# Designing a minibinder against ribonuclease VapC

The target was ribonuclease VapC from an Omnitrophica bacterium.

Target sequence: MSAIVIDASVAVKWFLPEIHAEAAGRVLKSRRKLLAPDLIWAEIGNTLWKKNLRREITLKESHEILQDFLRFPLHICSSKALLNTAWSLAIQHNISVYDSLYLALAIGSDCCLITADRKFYESLRGKAIGKKVVWVEDAK

Starting binder sequence: MSDDDDDDDDDDEWDEVFRFLIPRLLSRLVERFASSRKIDIEELKRTFAVVRVLAEDDEELREEVKAVFEDFFAEIERRQQ

Folding the sequences together gives this model.
């Protein structure tokens, strides 16, 4: 019934044993409807490319993770449809347009954005809009 | 004569995700363990923590995961020399 927006910082942890991976797993286990802007595909691809470049994962592992991620039942929203709201949020809160696309989707869908990006999360603390952003360890 | 399976299709999608994700995580761990004498214990613990969460409501998967986990730690104990 309830929906959530997830970003790449959370989604990567479903496949890689990084810090907060257990919390990200609980988000996945909740079986909530998962929303994301279409940007998430490029962000996951770039993350896997960087990890392979740094030899943190093999090419085989990166390809398998990419294919596995593409099988997830994500409900994708067009970045074009989100752009006006995202741009306004970016200007208003001095955050990147990329991060603002996730926030715009959460607002438009009347749900929370769950993130494991500490800097992004902290940059919104104390602001009314920050109530839409939930730290991955605090997700229900 | 109506079926009471209004949400079954969504549950089937999630069941499919868990059915492929758990074995993939374990298989990747097995491959790393087989190909390296250096085992990152924190990586191993984090992987099993995730897998336990994903499997916790499925009794058959939970028992399978438990057995794999026990095998890994037994082998690690043998290699700690």
């Amino acid at each position: 019934m309830s929906a959530i927006v997830i970003d790449a910082s959370v989604a990567v942890k479903w496949f890689l044993p990084e810090i907060h991976a257990e919390a990200a797993g609980r988000v996945l286990k909740s079986r909530r409807k998962l929303l994301a802007p279409d940007l998430i595909w490029a962000e996951i691809g770039n993350t896997l490319w960087k990890k392979n470049l740094r030899r943190e994962i093999t090419l085989k592992e990166s390809h398998e993770i990419l294919q596995d991620f593409l099988r997830f039942p994500l409900h994708i929203c067009s970045s074009k449809a989100l752009l006006n709201t995202a741009w306004s949020l970016a200007i208003q809160h001095n955050i990147s347009v990329y991060d603002s696309l996730y926030l715009a989707l959460a607002i438009g869908s009347d749900c929370c954005l769950i993130t494991a990006d500490r800097k992004f999360y902290e940059s919104l603390r104390g602001k009314a809009i920050g109530k839409k952003v939930v730290w991955v360890e605090d997700a229900k | 004569m109506s079926d009471d399976d209004d949400d079954d299709d969504d549950d089937d999608e999630w069941d499919e995700v868990f059915r492929f994700l758990i074995p993939r995580l374990l298989s990747r761990l097995v491959e790393r363990f087989a190909s390296s004498r250096k085992i990152d214990i924190e990586e191993l613990k984090r992987t099993f923590a995730v897998v336990r969460v994903l499997a916790e409501d499925d009794e058959e998967l939970r028992e399978e995961v438990k057995a794999v986990f026990e095998d890994f730690f037994a082998e690690i104990e043998r290699r700690q020399q």

All structures and binding outcomes here are computer predictions, not measurements.

## The rim of the interface

Trial 1 made the substitution E43L in the binder's second helix, where Glu43 rested against the target's Pro17. The change was predicted to be harmless, and the starting design remained the incumbent, the best design so far. Leucine kept the same contact, suggesting that it did not depend on charge.

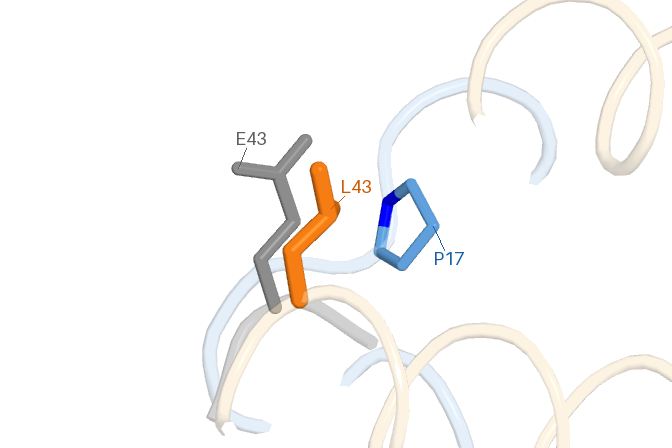
E43L beside the target's Pro17, with the old side chain gray, the new one orange and target residues blue. In every panel, a dashed line is a polar contact in that particular model; the description keeps to bonds found in a majority of the models.

Trial 2 tested D10E in the binder's first helix, where Asp10 had no stable partner on the target. The modelled interface was essentially unchanged, and the incumbent stayed. Glutamate, slightly longer but equally charged, found no partner either.

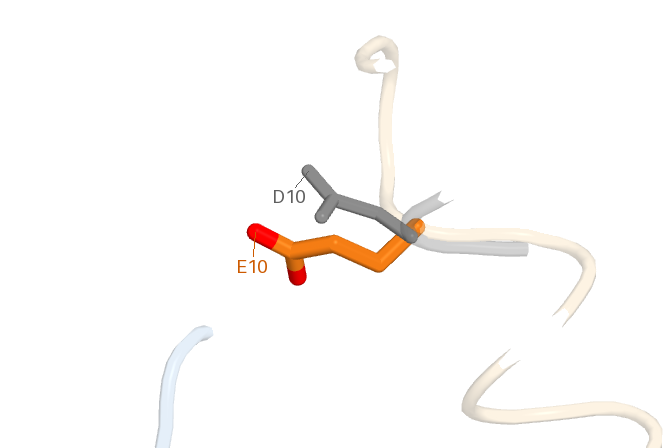
D10E, with no target residue near enough to show.

## Around the target's Phe15 and Pro17

In trial 3, L21V shortened a first-helix leucine that lay against the target's Phe15. This was predicted to diminish binding and was dropped. The variant could not be placed reliably on the target. Valine has less reach than leucine and suits helices less well, and either property might have mattered.

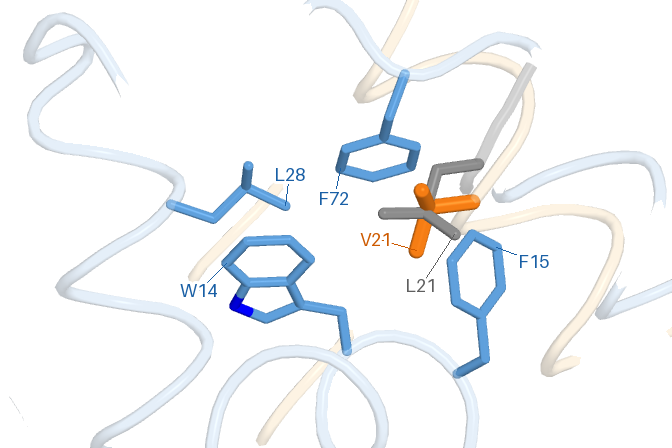
L21V among the target's Trp14, Phe15, Leu28 and Phe72.

Trial 4 introduced R28K. The binder's Arg28 hydrogen-bonded to the backbone of the target's Phe15, lay against Glu61 and Ile65, and formed a salt bridge with Asp68. Lysine brought a predicted loss and was rejected. No dependable binding arrangement emerged. Since the charge was preserved, the site probably needed arginine's broad guanidinium group, which can donate hydrogen bonds in several directions.

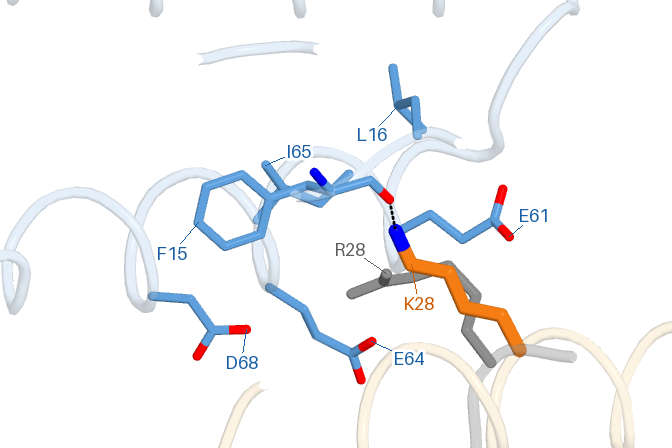
R28K with the target's Phe15, Glu61, Glu64, Ile65 and Asp68.

Trial 5 returned to the binder's Glu43, beside the target's Pro17, with E43Q. Predicted binding held steady, and the incumbent stood. Glutamine touched Pro17 as glutamate and leucine had, marking this as a tolerant position.

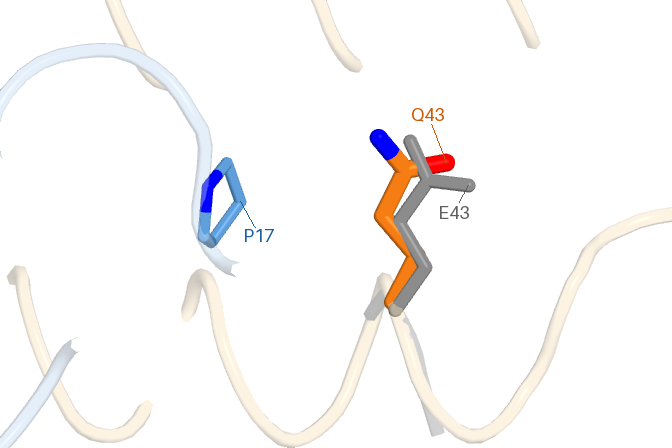
E43Q next to the target's Pro17.

## The hydrophobic face of the first helix

Trial 6 applied F20W to a binder ring that sat against the target's Asp68, Arg71 and Phe72. The modelled interface improved, and this design became the incumbent. Tryptophan kept those neighbours, and its larger ring plausibly covered them better, particularly as indole pairs well with arginine. Elsewhere, salt bridges appeared from the binder's Arg28 and Glu56 to the target's Glu64 and Lys29, respectively.

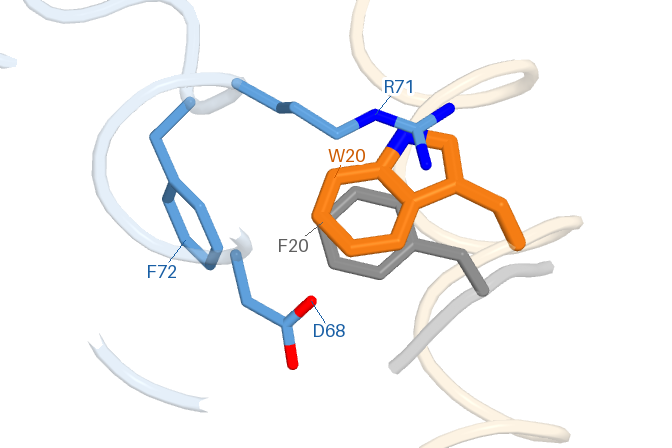
F20W against the target's Asp68, Arg71 and Phe72.

Trial 7 combined L21V, R46Y and V50S. In the incumbent, Leu21 touched the target's Phe15 and Phe72. On the second helix, Arg46 met the target's Pro17 and Glu18, hydrogen-bonding to the Pro17 backbone, while Val50 met its Trp14, Ala21 and Gly25. The predicted loss was large, and the set was discarded. Val21 lost Phe72, Tyr46 gave up the hydrogen bond but reached Ile19, and Ser50 touched only Pro17. Shrinking two hydrophobic side chains may have loosened the packing, but this trial could not apportion blame.

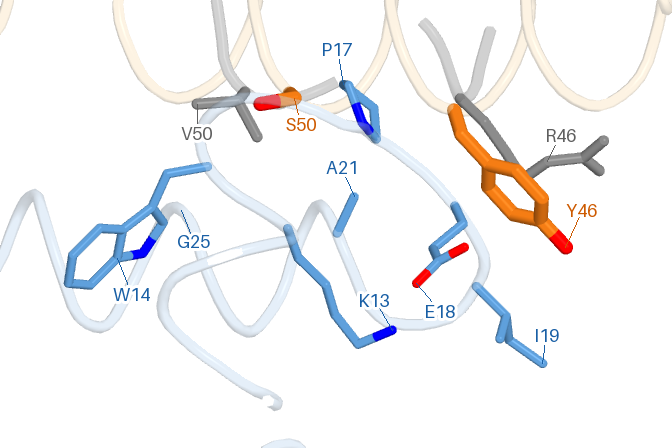
R46Y and V50S near the target's Trp14, Pro17, Glu18, Ile19, Ala21 and Gly25.

Trial 8 tested L21V alone in the Trp20 incumbent, again replacing the leucine against the target's Phe15 and Phe72. The modelled interface deteriorated, so leucine stayed. Valine still touched both rings, so the contacts did not explain the result, though a looser fit or a less stable helix could have.

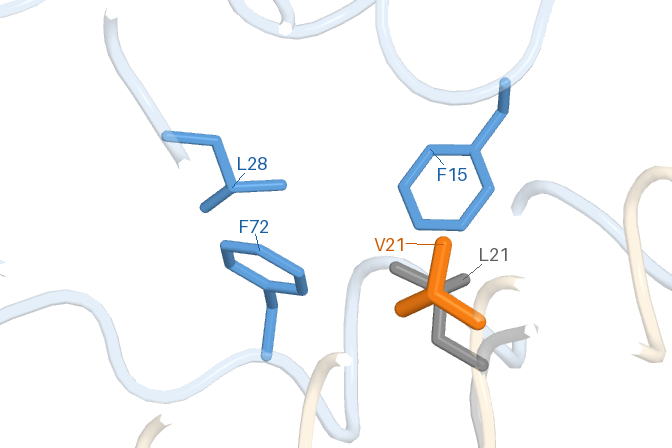
L21V with the target's Phe15, Leu28 and Phe72.

## Around the target's Leu28 and Arg31

Trial 9 made F18Q, replacing a binder ring that leaned on the target's Leu28 and Arg31. The substitution was expected to hurt and was not kept. Glutamine made no lasting contact, probably because a flexible polar side chain could not replace a flat hydrophobic surface.

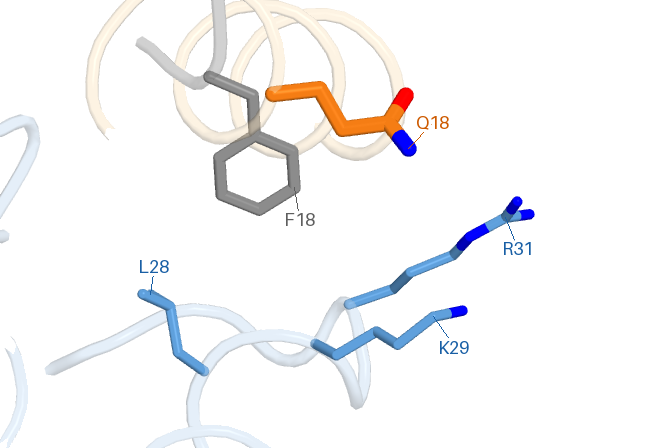
F18Q beside the target's Leu28, Lys29 and Arg31.

In trial 10, W14D replaced the binder's Trp14, which spanned the target's Leu28, Arg31, Leu34 and Pro73. It was predicted to diminish binding sharply, leaving the incumbent in place. Aspartate formed a salt bridge with Arg31 but abandoned the other partners. Pairing charges was apparently poor compensation for uncovering a broad hydrophobic patch.

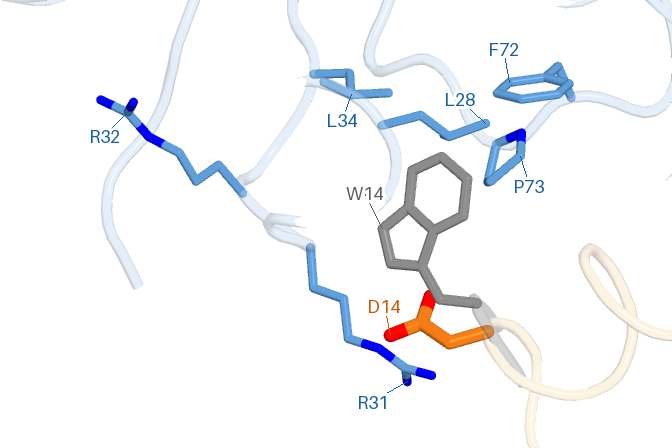
W14D among the target's Leu28, Arg31, Leu34 and Pro73.

Trial 11 brought together E13F, F18Y and R46Y. The binder's Glu13 touched the target's Pro73, Phe18 lay on Leu28 and Arg31, and Arg46 contacted Pro17 and Glu18. The result was a predicted gain, and all three were carried forward.

The binder's Phe13 stayed on Pro73. Tyr18 retained the ring's packing, extended it to Lys29, and hydrogen-bonded to the backbone of the target's Leu28 and Lys29, presumably through its hydroxyl. Tyr46 lost arginine's backbone hydrogen bond but spread across Pro17, Glu18, Ile19 and Ala21. None could be credited individually, and R46Y had also belonged to the set discarded in trial 7.

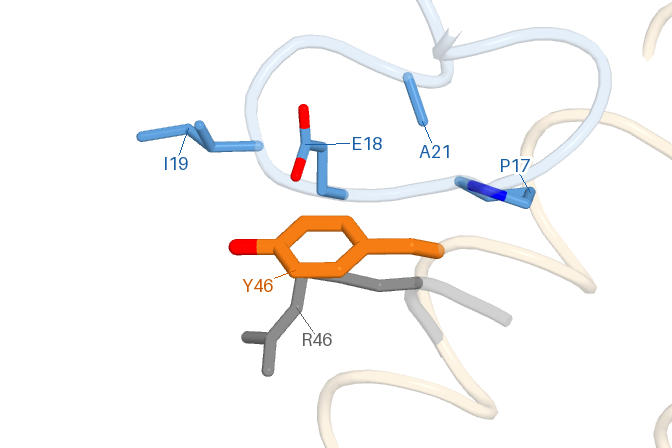
R46Y against the target's Pro17, Glu18, Ile19 and Ala21.

## The second helix and peripheral positions

Trial 12 isolated V50S, at a binder valine now touching the target's Pro17 and Ala21. It was predicted to be harmless, and the incumbent was retained. Serine kept Pro17 and lost Ala21, while the binder's Val53 and Leu54 picked up contacts that may have compensated. Serine was therefore tolerable here, at least in this background.

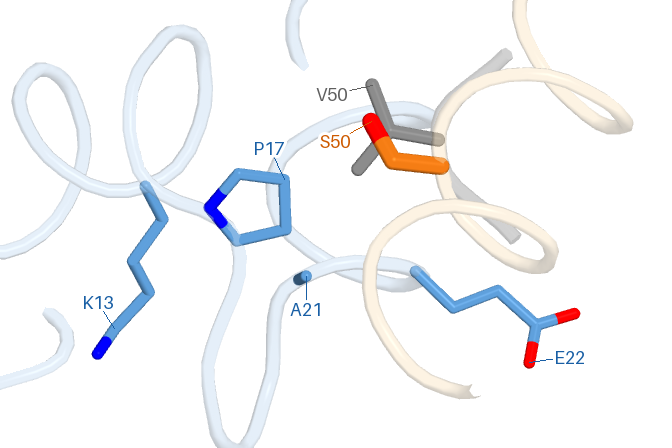
V50S near the target's Lys13, Pro17, Ala21 and Glu22.

Trial 13 repeated D10E, with the binder's Asp10 still lacking a regular partner. Neither a gain nor a loss was predicted, so aspartate remained. Glutamate only grazed the target's Met1, apparently too lightly to matter.

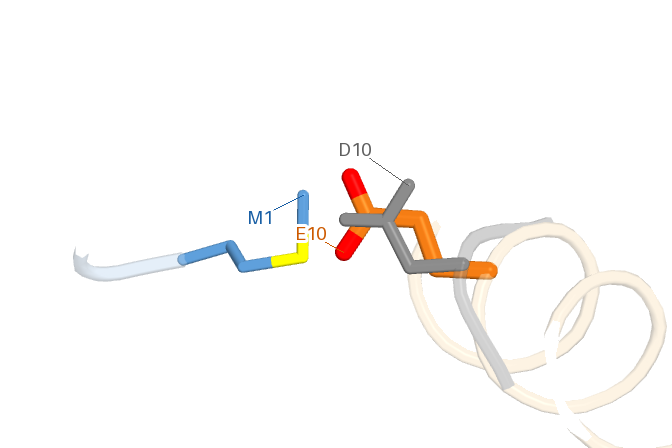
D10E near the target's Met1.

Trial 14 made D40T in the loop between the binder's first and second helices, where Asp40 had no steady contact with the target. Threonine was predicted to boost binding and joined the incumbent. It made no steady contact either, but the binder's Arg37 gained a hydrogen bond to the backbone of the target's Glu56, and Val53 reached the target's Gly25. The effect was probably indirect, perhaps through the loop's shape.

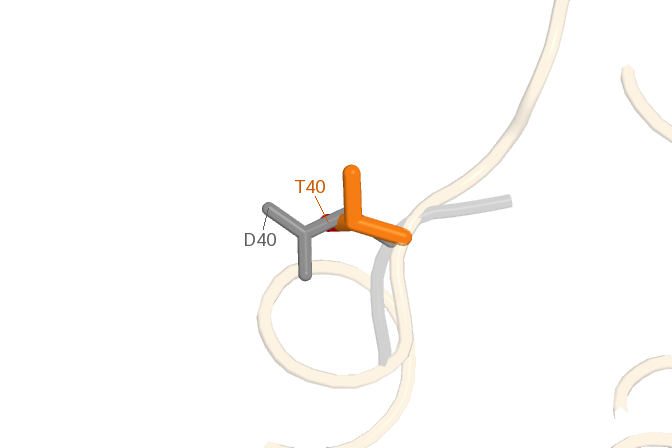
D40T, with no target residue within drawing distance.

Trial 15 retried E43Q, the binder's Glu43 having by now lost its hold on the target. The modelled interface scarcely changed in quality, and the incumbent stayed. Glutamine was likewise unengaged. The new hydrogen bond from the binder's Arg37 disappeared, suggesting that it alone did not explain the preceding gain.

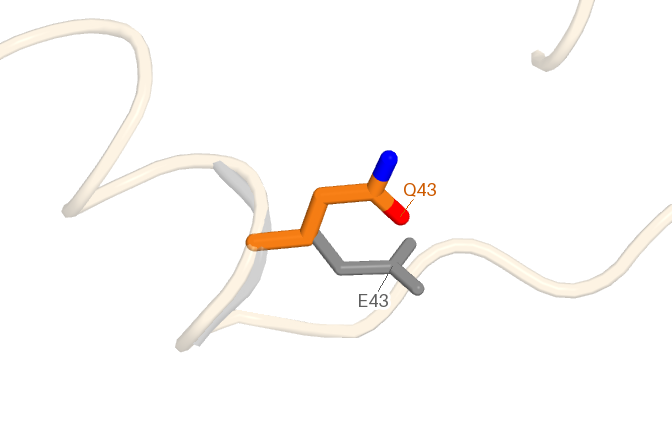
E43Q, without any target residue close enough to draw.

In trial 16, L54V altered a second-helix leucine that pressed on the target's Leu28 and hydrogen-bonded through its backbone to Lys29. The modelled interface deteriorated severely, and the substitution was rejected. Valine still touched Leu28, but the hydrogen bond vanished, and the binder's Tyr18 and Trp20 lost their packing on the target's Lys29 and Phe15, respectively. The shorter, β-branched side chain may have disturbed how both helices sat.

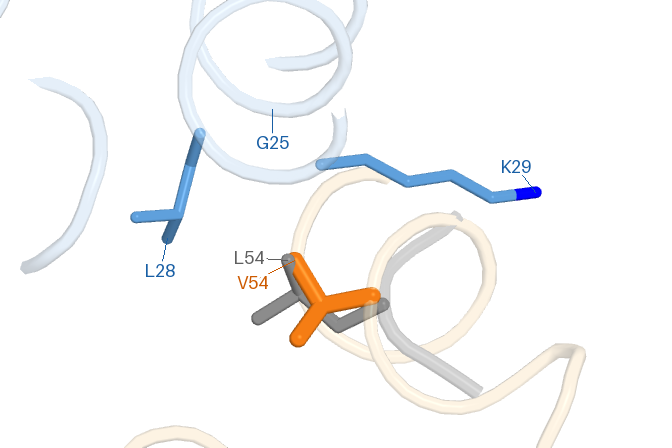
L54V beside the target's Gly25, Leu28 and Lys29.

## The centre of the first helix and its flanks

Trial 17 combined W20Q, E31H and R52D. The binder's Trp20 covered the target's Phe15, Asp68 and Arg71. Glu31 formed a salt bridge with the target's Lys60 while lying near the like-charged Glu64, and Arg52 paired with the target's Glu22. The set was predicted to be very harmful and was discarded. None of the new residues held a contact, and the binder's Asp11 and Trp14 also lost interactions with the target's Arg31. Removing the large ring was a plausible cause, but so was breaking the salt bridges.

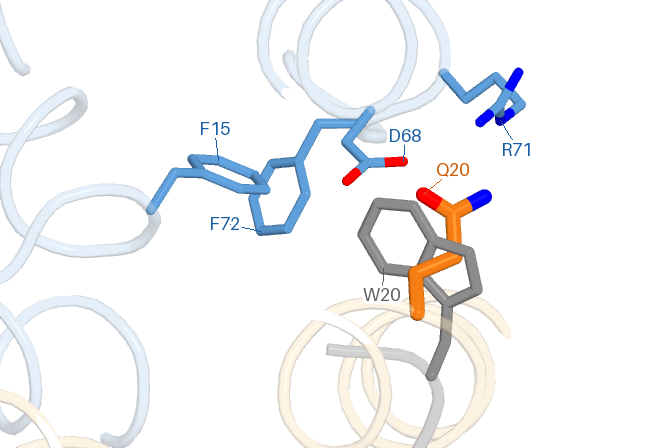
W20Q with the target's Phe15, Asp68, Arg71 and Phe72.

Trial 18 applied P23G to a proline within the binder's first helix that made no persistent target contact. The substitution was expected to help, giving a new incumbent. Glycine did not engage the target, but the binder's Leu21, Val53 and Leu54 gained contacts with the target's Trp14, Glu22 and Lys29, respectively. Proline lacks a backbone NH and can kink a helix, so removing it may have let the helix settle, even though glycine is itself a poor helix former.

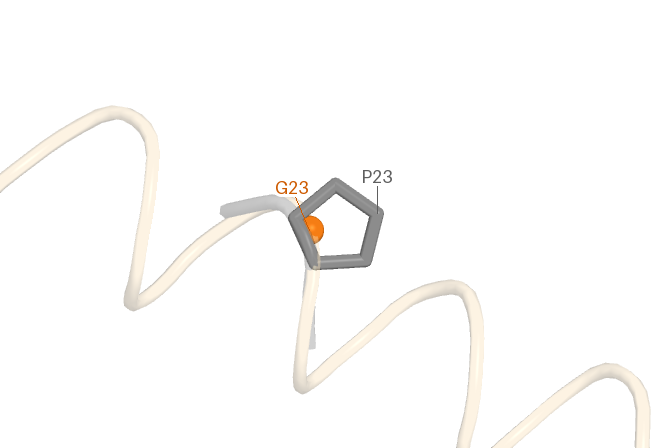
P23G, with no target residue close enough to appear.

Trial 19 tested L21M, with the binder's Leu21 now against the target's Trp14 and Phe15. Methionine was predicted to be harmless but no improvement, so leucine stayed. It kept both contacts and reached the target's Leu28 and Phe72, while the binder's Arg28 lost its hydrogen bond to Phe15. Set beside the valine results, this suggested a need for a hydrophobic side chain with enough reach and no β-branch.

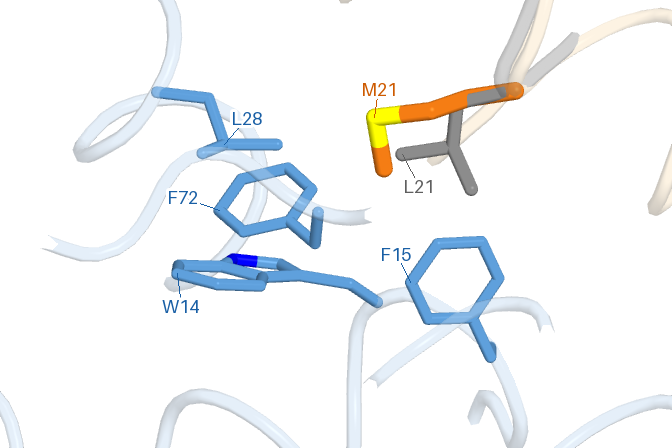
L21M surrounded by the target's Trp14, Phe15, Leu28 and Phe72.

## What the target wants from a binder

The best design came from trial 18 and carried E13F, F18Y, F20W, P23G, D40T and R46Y. Its interface was modelled with confidence, and its predicted binding was far better than that of the starting design.

Final binder sequence: MSDDDDDDDDDDFWDEVYRWLIGRLLSRLVERFASSRKITIEELKYTFAVVRVLAEDDEELREEVKAVFEDFFAEIERRQQ

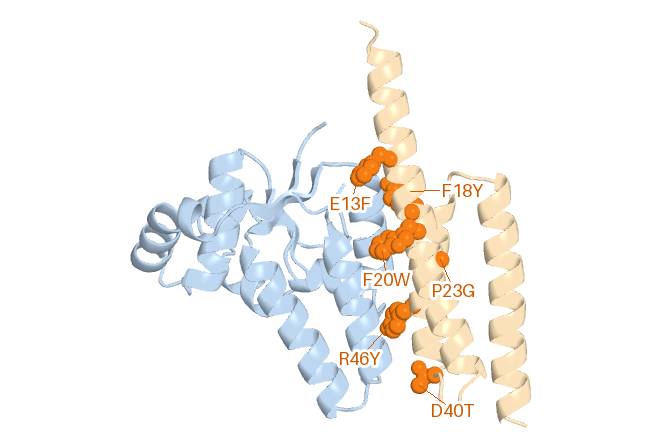
The final complex, with the target pale blue, the binder pale orange and side chains that differ from the start as orange spheres.

The predictions favored large aromatic side chains along the binder's first helix: tryptophan at 14 over the target's Leu28, Arg31 and Leu34, a ring at 18 beside Leu28, and tryptophan at 20 against Phe15, Asp68 and Arg71. They also favored leucine or methionine at binder position 21 against Phe15, leucine at 54 against Leu28, and arginine at 28 to link Asp68 with the Phe15 backbone.

In the binder, Phe13, Tyr18 and Tyr46 were supported only as a group, while Gly23 and Thr40 appeared to help indirectly. Positions 10, 43 and 50 tolerated the single substitutions tried. The predictions argued against trading the central aromatic rings for smaller polar residues, replacing Leu21 or Leu54 with valine, or treating lysine as equivalent to Arg28.